The target is a pentapeptide repeat protein from Streptomyces sp. TLI_146, or possibly one domain of it. The site has two parts: a helical surface with exposed hydrophobic side chains, and a run of loops where small hydrophobic patches sit among charged residues.

Target sequence: MGTAVVAAVGALVFNALSAASTSSQIEVTRQGQVTERFSKAVEHLGSAGIDVRLGGVYALGRVMRDSPPDQASVVEVLSAFVRNKAGTAADSVADAPAARAAVRQPGTDMKAALSVLARRNPKHDAPGQRTDLTRTNLSGFDLRGMDLHDADLGGADLRGANLRVVNLSGADLGFANLTGADLLLADLRGAQAFGAKFTDARLDDAHLENARLLDLTGAHVNEGTTGLQGRRP

The starting design is an 80-residue minibinder: SELEELKRRLEELKREVERHERENPEEPAFFAIMNRSIAHLEERLEKGGDPENLRFLIETLEELLEIFEDFVEEKRREEQ

Here is the predicted structure of the unmutated complex.
């Protein structure tokens, strides 16, 4: 084998090995950058500064877009962030009749977290994953126009919440307490409401098509409420 | 008439929502909510419902658009 042929083969092998090594290094670097961004964003959620927490929320939104396999973890983190900001249902007075909670305003960070969760691509969720707001104290919150579609609000305390124009389509409201909640113009299409309490809730002009196990005892409806299908307060 | 005034007010709100939708394409869920609610109110106005009730519904949506404007401004400030 001549010297020129040996050198040519050696160069071809070297170039192939260099290209393969470079491609592997790019992928490892990319994964490390996503992992670092994820960890940094989570740290920012714990900050005392709302501006830093808000930046963390949006950074997690970008992690979901850049790395769909990480979406399940981001959804869990953002759901926990919202639950932590709101508190647990155990922290509130259970079954207070028609009580109106003091008005609570969600911070911009909490609203941003819910927005990021709402606009995600559900195809990248873990099987059966939902925004998990189960047993969360949302009583008295001003949640007007928020998008909570397909969220799991099982056992949540929503007493006296301002839910005007909220999107609760497909949500799980099992055993949620909506006593005295204002659901004017709310979208409840396809929601599951087994055991939920709607006493003194306002459902005027709300949309109830295909809602399941909805007990409207003590609720208020008007001629603009759609999808009643024989269900009456 | 009062109903005709409310119809014009709702049409103005609809135009403002359309403008904000063009300016904020990353918030499609909010505009889906607003557009559905506006369509519902248009139907209620055609049926000639109680003007005071209809005014309250329109005002509710107008307030919601203002809340959205504040949210977008805060979001833009944090991204800069």
């Amino acid at each position: 084998m001549g010297t020129a042929v040996v050198a040519a083969v050696g160069a071809l092998v070297f170039n192939a090995l260099s290209a393969a090594s470079t491609s592997s290094q790019i992928e490892v670097t990319r994964q490390g950058q996503v992992t670092e961004r994820f960890s940094k964003a989570v740290e920012h959620l714990g900050s005392a500064g709302i501006d830093v927490r808000l930046g963390g929320v949006y950074a997690l939104g970008r992690v979901m877009r850049d790395s769909p396999p990480d979406q399940a973890s981001v959804v869990e983190v953002l759901s926990a962030f919202v639950r932590n900001k709101a508190g647990t249902a155990a922290d509130s007075v259970a079954d207070a009749p028609a009580a109106r909670a003091a008005v609570r305003q969600p911070g911009t960070d909490m609203k941003a977290a819910l927005s990021v969760l709402a606009r995600r691509n559900p195809k990248h969720d873990a099987p059966g994953q939902r925004t998990d707001l189960t047993r969360t104290n949302l009583s008295g919150f001003d949640l007007r126009g928020m998008d909570l579609h397909d969220a799991d609000l099982g056992g949540a305390d929503l007493r006296g919440a301002n839910l005007r124009v909220v999107n609760l389509s497909g949500a799980d409201l099992g055993f949620a307490n909506l006593t005295g909640a204002d659901l004017l113009l709310a979208d409840l299409r396809g929601a599951q409401a087994f055991g939920a309490k709607f006493t003194d809730a306002r459902l005027d002009d709300a949309h109830l098509e295909n809602a399941r196990l909805l007990d409207l005892t003590g609720a208020h409806v008007n001629e603009g409420t759609t999808g009643l299908q024989g269900r009456r307060p | 008439s009062e109903l005709e005034e409310l119809k014009r007010r709702l049409e103005e709100l609809k135009r403002e929502v359309e403008r904000h939708e063009r300016e904020n394409p990353e918030e499609p869920a909010f505009f889906a909510i607003m557009n559905r609610s506006i369509a519902h109110l248009e139907e209620r106005l055609e049926k000639g419902g109680d003007p005071e009730n209809l005014r309250f519904l329109i005002e509710t949506l107008e307030e919601l658009l203002e809340i959205f404007e504040d949210f977008v401004e805060e979001k833009r400030r944090e991204e800069q």

The binder lies across the site using its second and third helices. Helix 2 and the early part of helix 3 cover the target's loops, while the far end of helix 3 reaches the helical surface. Every structure and effect described here comes from computational prediction, and none has been measured. Each step makes a substitution in the incumbent, meaning the best design so far, and is judged against it.

The first step is L64->T, in helix 3 of the binder, where the leucine rests against target R144, G145 and V165. L64->T appears to improve predicted binding greatly, and the variant becomes the incumbent. Threonine keeps only the V165 contact, but binder L61 now reaches target L185 and binder I67 reaches target R144. A plausible reading is that leucine is too bulky here, and a shorter side chain lets the helix settle so that its neighbours pack better.

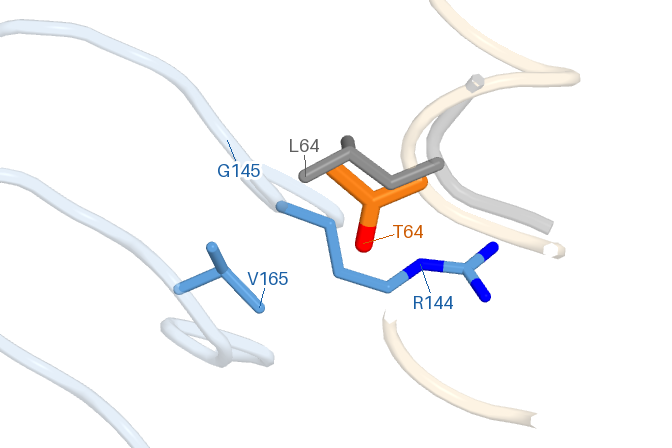
L64->T beside target R144, G145 and V165, with the old side chain in gray, the new one in orange and target residues in blue. Only one of the repeated predictions is pictured each time, with dashes for its possible hydrogen bonds; the text follows the consensus of the predictions, so the two can differ.

Next comes H40->N in helix 2. The histidine donates or accepts a hydrogen bond with target D205 and packs against D205, H207 and G224. Predicted affinity falls far below the incumbent's, so H40 stays. The variant has no reliable docked arrangement from which to read contacts. Asparagine can also form hydrogen bonds, but it is shorter and has no ring, so it probably cannot supply histidine's combination of reach and flat packing surface.

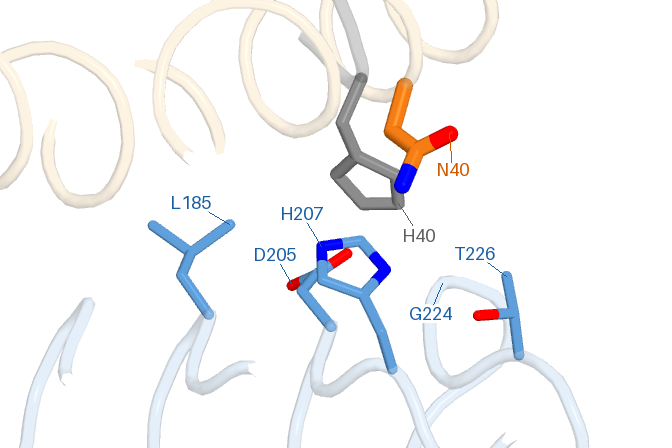
H40->N with target L185, D205, H207, G224 and T226.

L61->F changes a helix 3 leucine that sits on target V165 and L185. This variant's modelled binding is much weaker than the incumbent's, and it is dropped. Again the binder cannot be placed with confidence. Both side chains are hydrophobic, which points to shape as the problem: a rigid aromatic ring may not fit where a branched leucine nestles between two aliphatic partners.

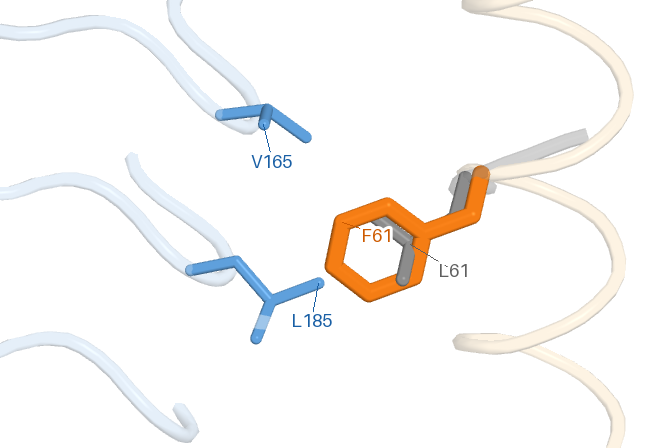
L61->F, overlaid on the earlier design's pose, with target V165 and L185.

The following step, M34->E, concerns a helix 2 methionine that only grazes target V165. With this substitution the predicted interaction is undermined, and methionine is kept. Glutamate grazes V165 too, while binder R36 loses its salt bridge to target D187. A new negative charge might draw the nearby arginine away from its partner, or the methionine may help support the binder's own helix packing.

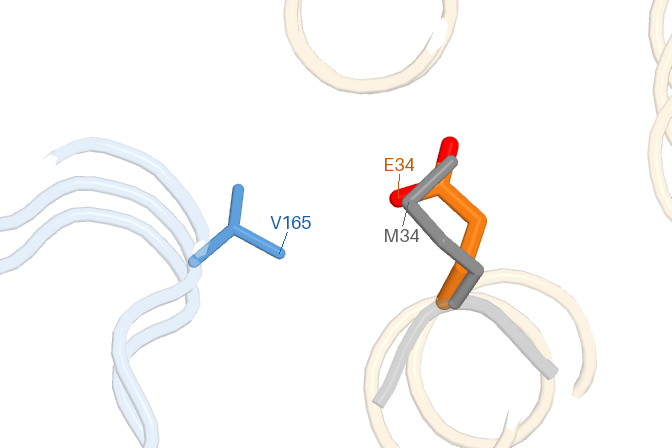
M34->E next to target V165.

E63->L replaces a helix 3 glutamate that forms a salt bridge with target R144. The binder bearing it badly underperforms the incumbent in the prediction and is set aside. No trustworthy pose emerges. Leucine cannot pair with an arginine's charge, so the missing salt bridge is the likely cause.

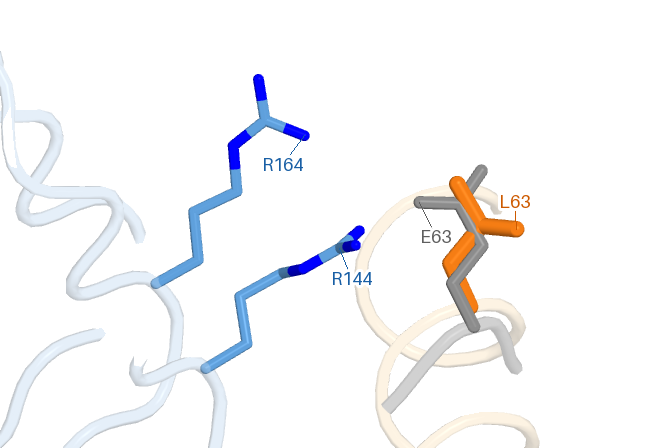
E63->L with target R144 and R164.

Back in helix 2, F30->L alters a phenylalanine that makes only glancing contact with target G145. The substitution appears to impair predicted binding, so F30 remains. Leucine holds no consistent contact with the target, although binder E27, I33 and E74 pick up target R119, V166 and L54, respectively. The contacts do not explain the decline, and they show that touching more residues need not mean a better design.

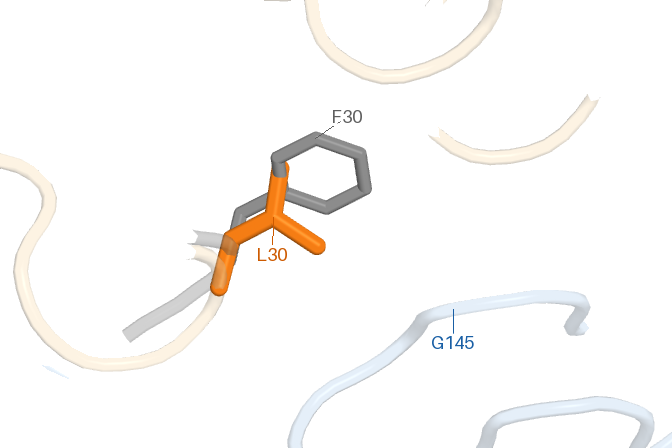
F30->L near target G145.

M34->Y returns to the methionine at the fringe of target V165. Computed affinity is sharply diminished, and the incumbent stands. Tyrosine also just brushes V165. Elsewhere, binder E27, T64 and E78 gain contacts with target R119, R144 and Y58, while binder F71 loses target K111. Since both a charged and an aromatic replacement do worse with the same minimal contact, methionine may matter mainly for how the binder holds its shape, though that is an inference.

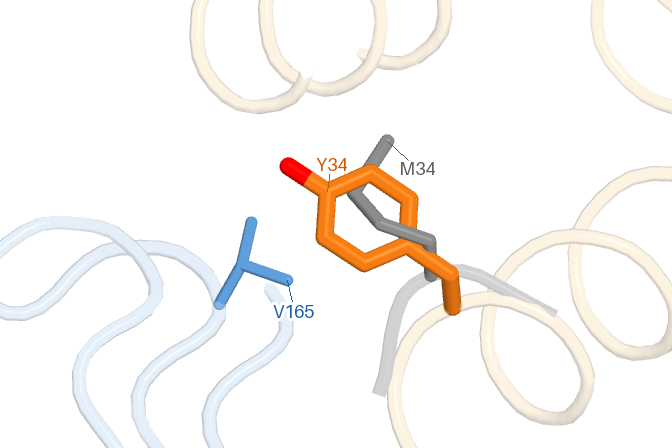
M34->Y next to target V165.

E78->F moves to the far end of helix 3, where the glutamate lies on target L54 and close to the like charge of target D51. Here the modelled binding is stronger than the incumbent's, and the substitution is carried forward alongside L64->T. Phenylalanine packs on target L54, G55 and Y58. It probably helps in two ways, by removing an acid from beside another acid and by covering a hydrophobic stretch of the target's helix.

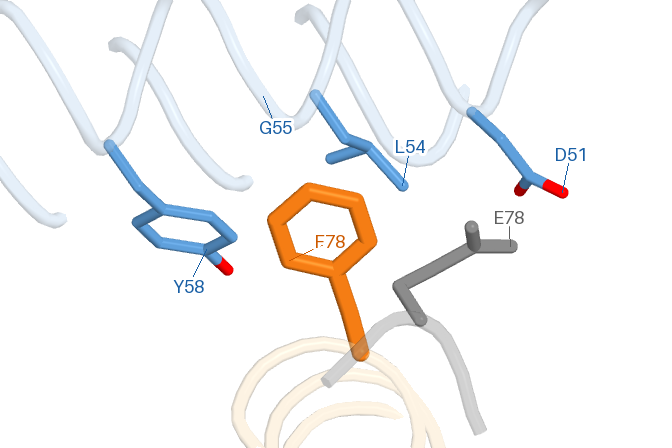
E78->F with target D51, L54, G55 and Y58.

E63->L is now tried on this updated incumbent, in which the glutamate still pairs with target R144. The predicted interaction is severely undermined, and E63 is retained. This time the contacts can be read: leucine hardly reaches R144, and binder F71 loses its contact with target K111. The improvement at position 78 evidently does not make up for losing the charge pair.

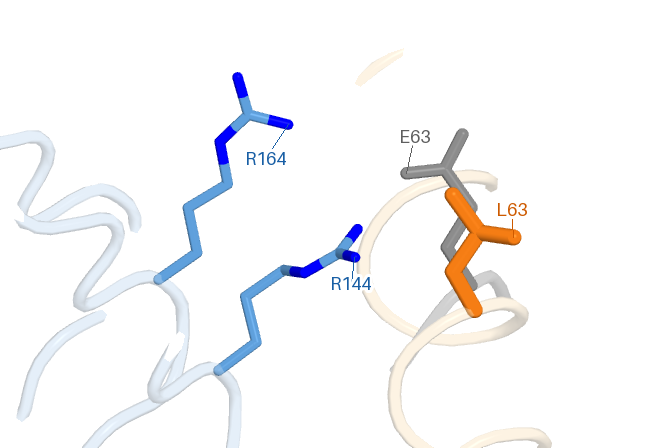
E63->L in the F78 background, with target R144 and R164.

K75->V changes a helix 3 lysine that packs on target Y58 but also sits near the positive charge of target R119. The binder bearing it outperforms the incumbent in the prediction and takes its place. Valine keeps the Y58 contact without the charge, so relief of repulsion is a likely contributor. The surroundings adjust as well: binder F78 trades target G55 and Y58 for I50 and T108, and binder I33 gains contact with target D147.

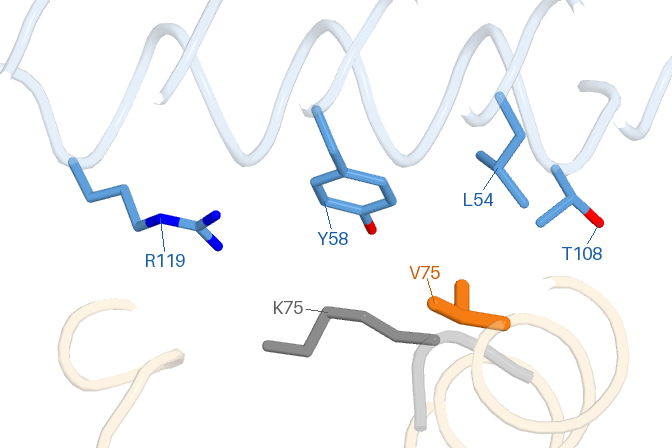
K75->V with target L54, Y58, T108 and R119.

F78->M revisits the phenylalanine, which now packs against target I50, D51, L54 and T108. The substitution appears to leave predicted binding about the same, and the incumbent keeps F78. Methionine touches the same residues, binder V75 gains target L54, and binder E74 loses a hydrogen bond to target T108. This suggests that position 78 needs a sizeable, uncharged, hydrophobic side chain, and that an aromatic ring is optional.

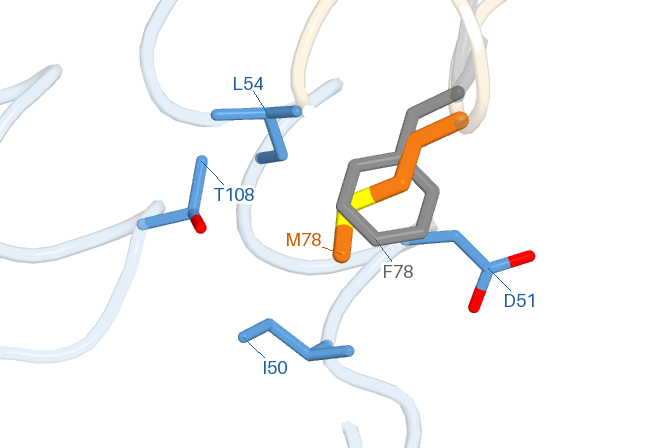
F78->M with target I50, D51, L54 and T108.

Next is I33->W in helix 2, where isoleucine sits against target D147, V165 and N167. Predicted affinity drops steeply, and the variant is discarded. It yields no dependable pose. Tryptophan is far larger than isoleucine and probably cannot be accommodated against these loops without pushing the helix out of place.

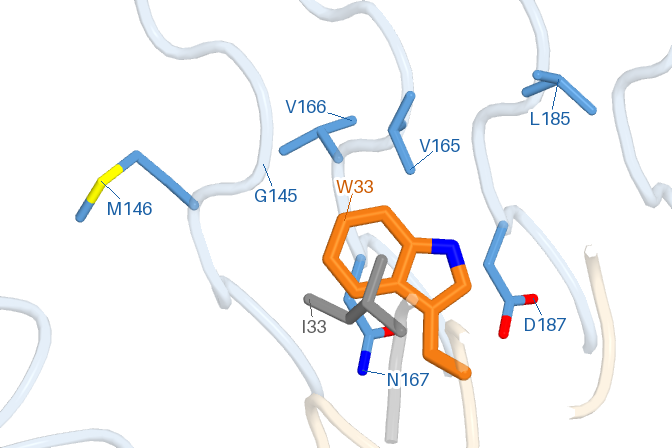
I33->W with target G145, M146, V165, V166, N167, L185 and D187.

E63->A puts a small side chain in place of the glutamate paired with target R144. Its computed binding is far weaker than the incumbent's, so glutamate stays again. Alanine makes only marginal contact with R144. Because a small neutral residue fares badly just as the larger leucine does, the common cause is more likely the lost salt bridge than crowding.

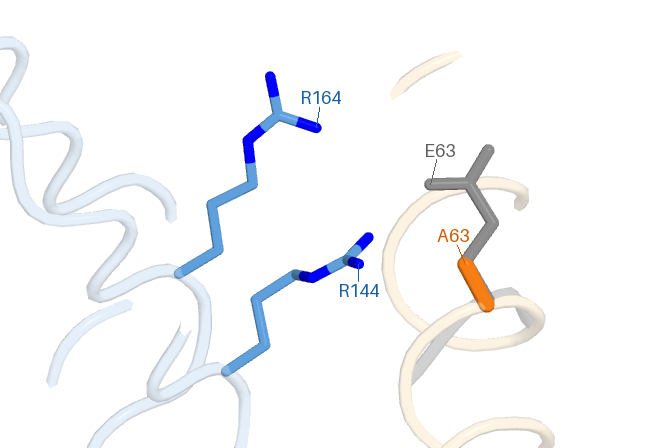
E63->A with target R144 and R164.

I33->F tries another replacement for the isoleucine on target D147, V165 and N167. The modelled interaction is greatly undermined, and I33 is kept. The ring retains V165 and N167, gives up D147, and extends to target V166, A186 and D187. Meanwhile binder E26 loses a backbone hydrogen bond to target R119, and binder A29 and R36 stop packing on target D147 and D187. Taken with the tryptophan result, this suggests that a bulky aromatic here disturbs the seating of helix 2 and the loop before it.

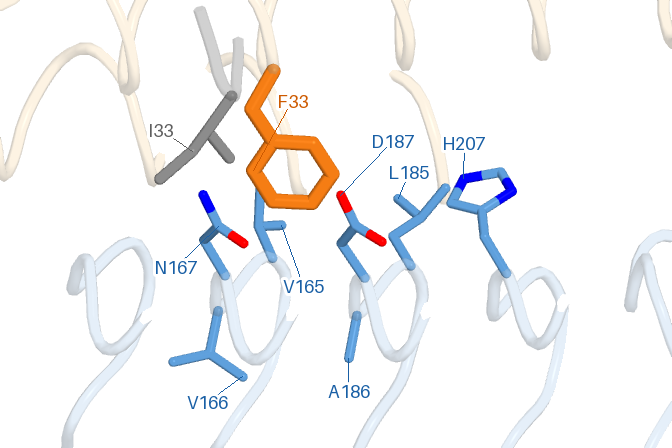
I33->F with target V165, V166, N167, L185, A186, D187 and H207.

E79->R reverses the charge of a helix 3 residue that only skims target Y58. The binder bearing it is predicted to perform much like the incumbent, and the substitution is not adopted. Arginine makes no lasting target contact, and binder R36 shifts its packing from target D187 to R189. Position 79 seems to lie too far out for its charge to matter much.

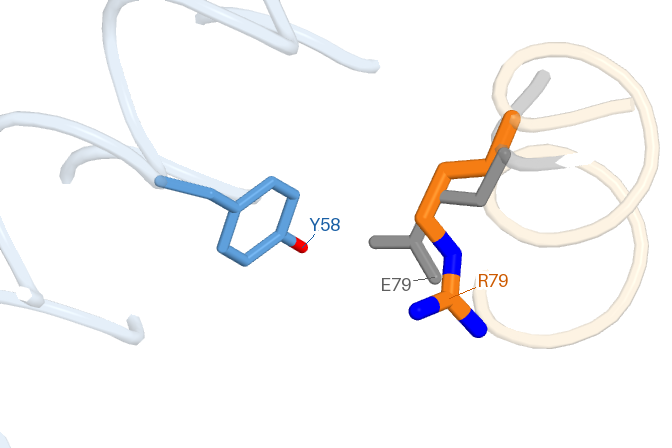
E79->R near target Y58.

The best design overall is L64->T/K75->V/E78->F. It has a confidently modelled interface and is predicted to bind far better than the starting design.

Final sequence: SELEELKRRLEELKREVERHERENPEEPAFFAIMNRSIAHLEERLEKGGDPENLRFLIETLEETLEIFEDFVEEVRRFEQ

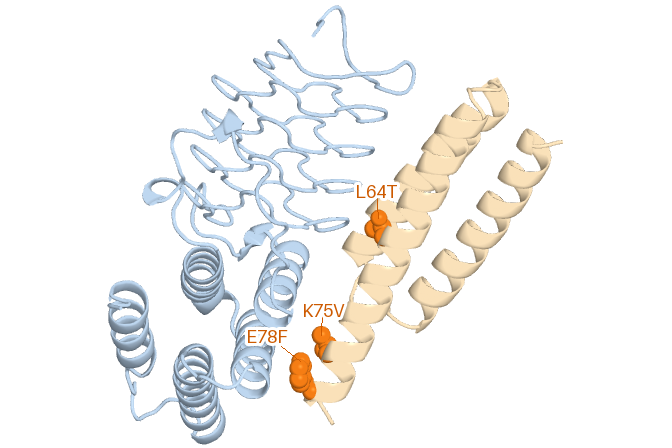
The whole final complex, with the target in pale blue, the binder in pale orange and the side chains that differ from the start as orange spheres.

Over this target's loops, the predictions favor a close fit and specific polar partners. They favor a glutamate at binder position 63 for target R144, and a histidine at 40 for target D205 and H207. Around target V165 they favor modest side chains: isoleucine at 33, leucine at 61 and threonine at 64. Aromatics at 33 or 61, leucine at 64 and neutral replacements at 63 are the things to avoid. Binder F30 and M34 are also best left alone, despite how little target they touch.

The modelled interface also includes salt bridges from binder E27 to target R119, R36 to D187, and R44 to D205 and E223. Binder F56, L57 and T60 pack around target L184, and binder F71 and E74 lie on target T108. None of these binder positions is substituted here, so their importance is untested.

On the target's helical surface, the predictions favor hydrophobic side chains: valine at binder position 75 against target Y58, and phenylalanine or methionine at 78 against target I50 and L54. They disfavor a positive charge at 75, near target R119, and a negative one at 78, near target D51, while position 79 tolerates either charge.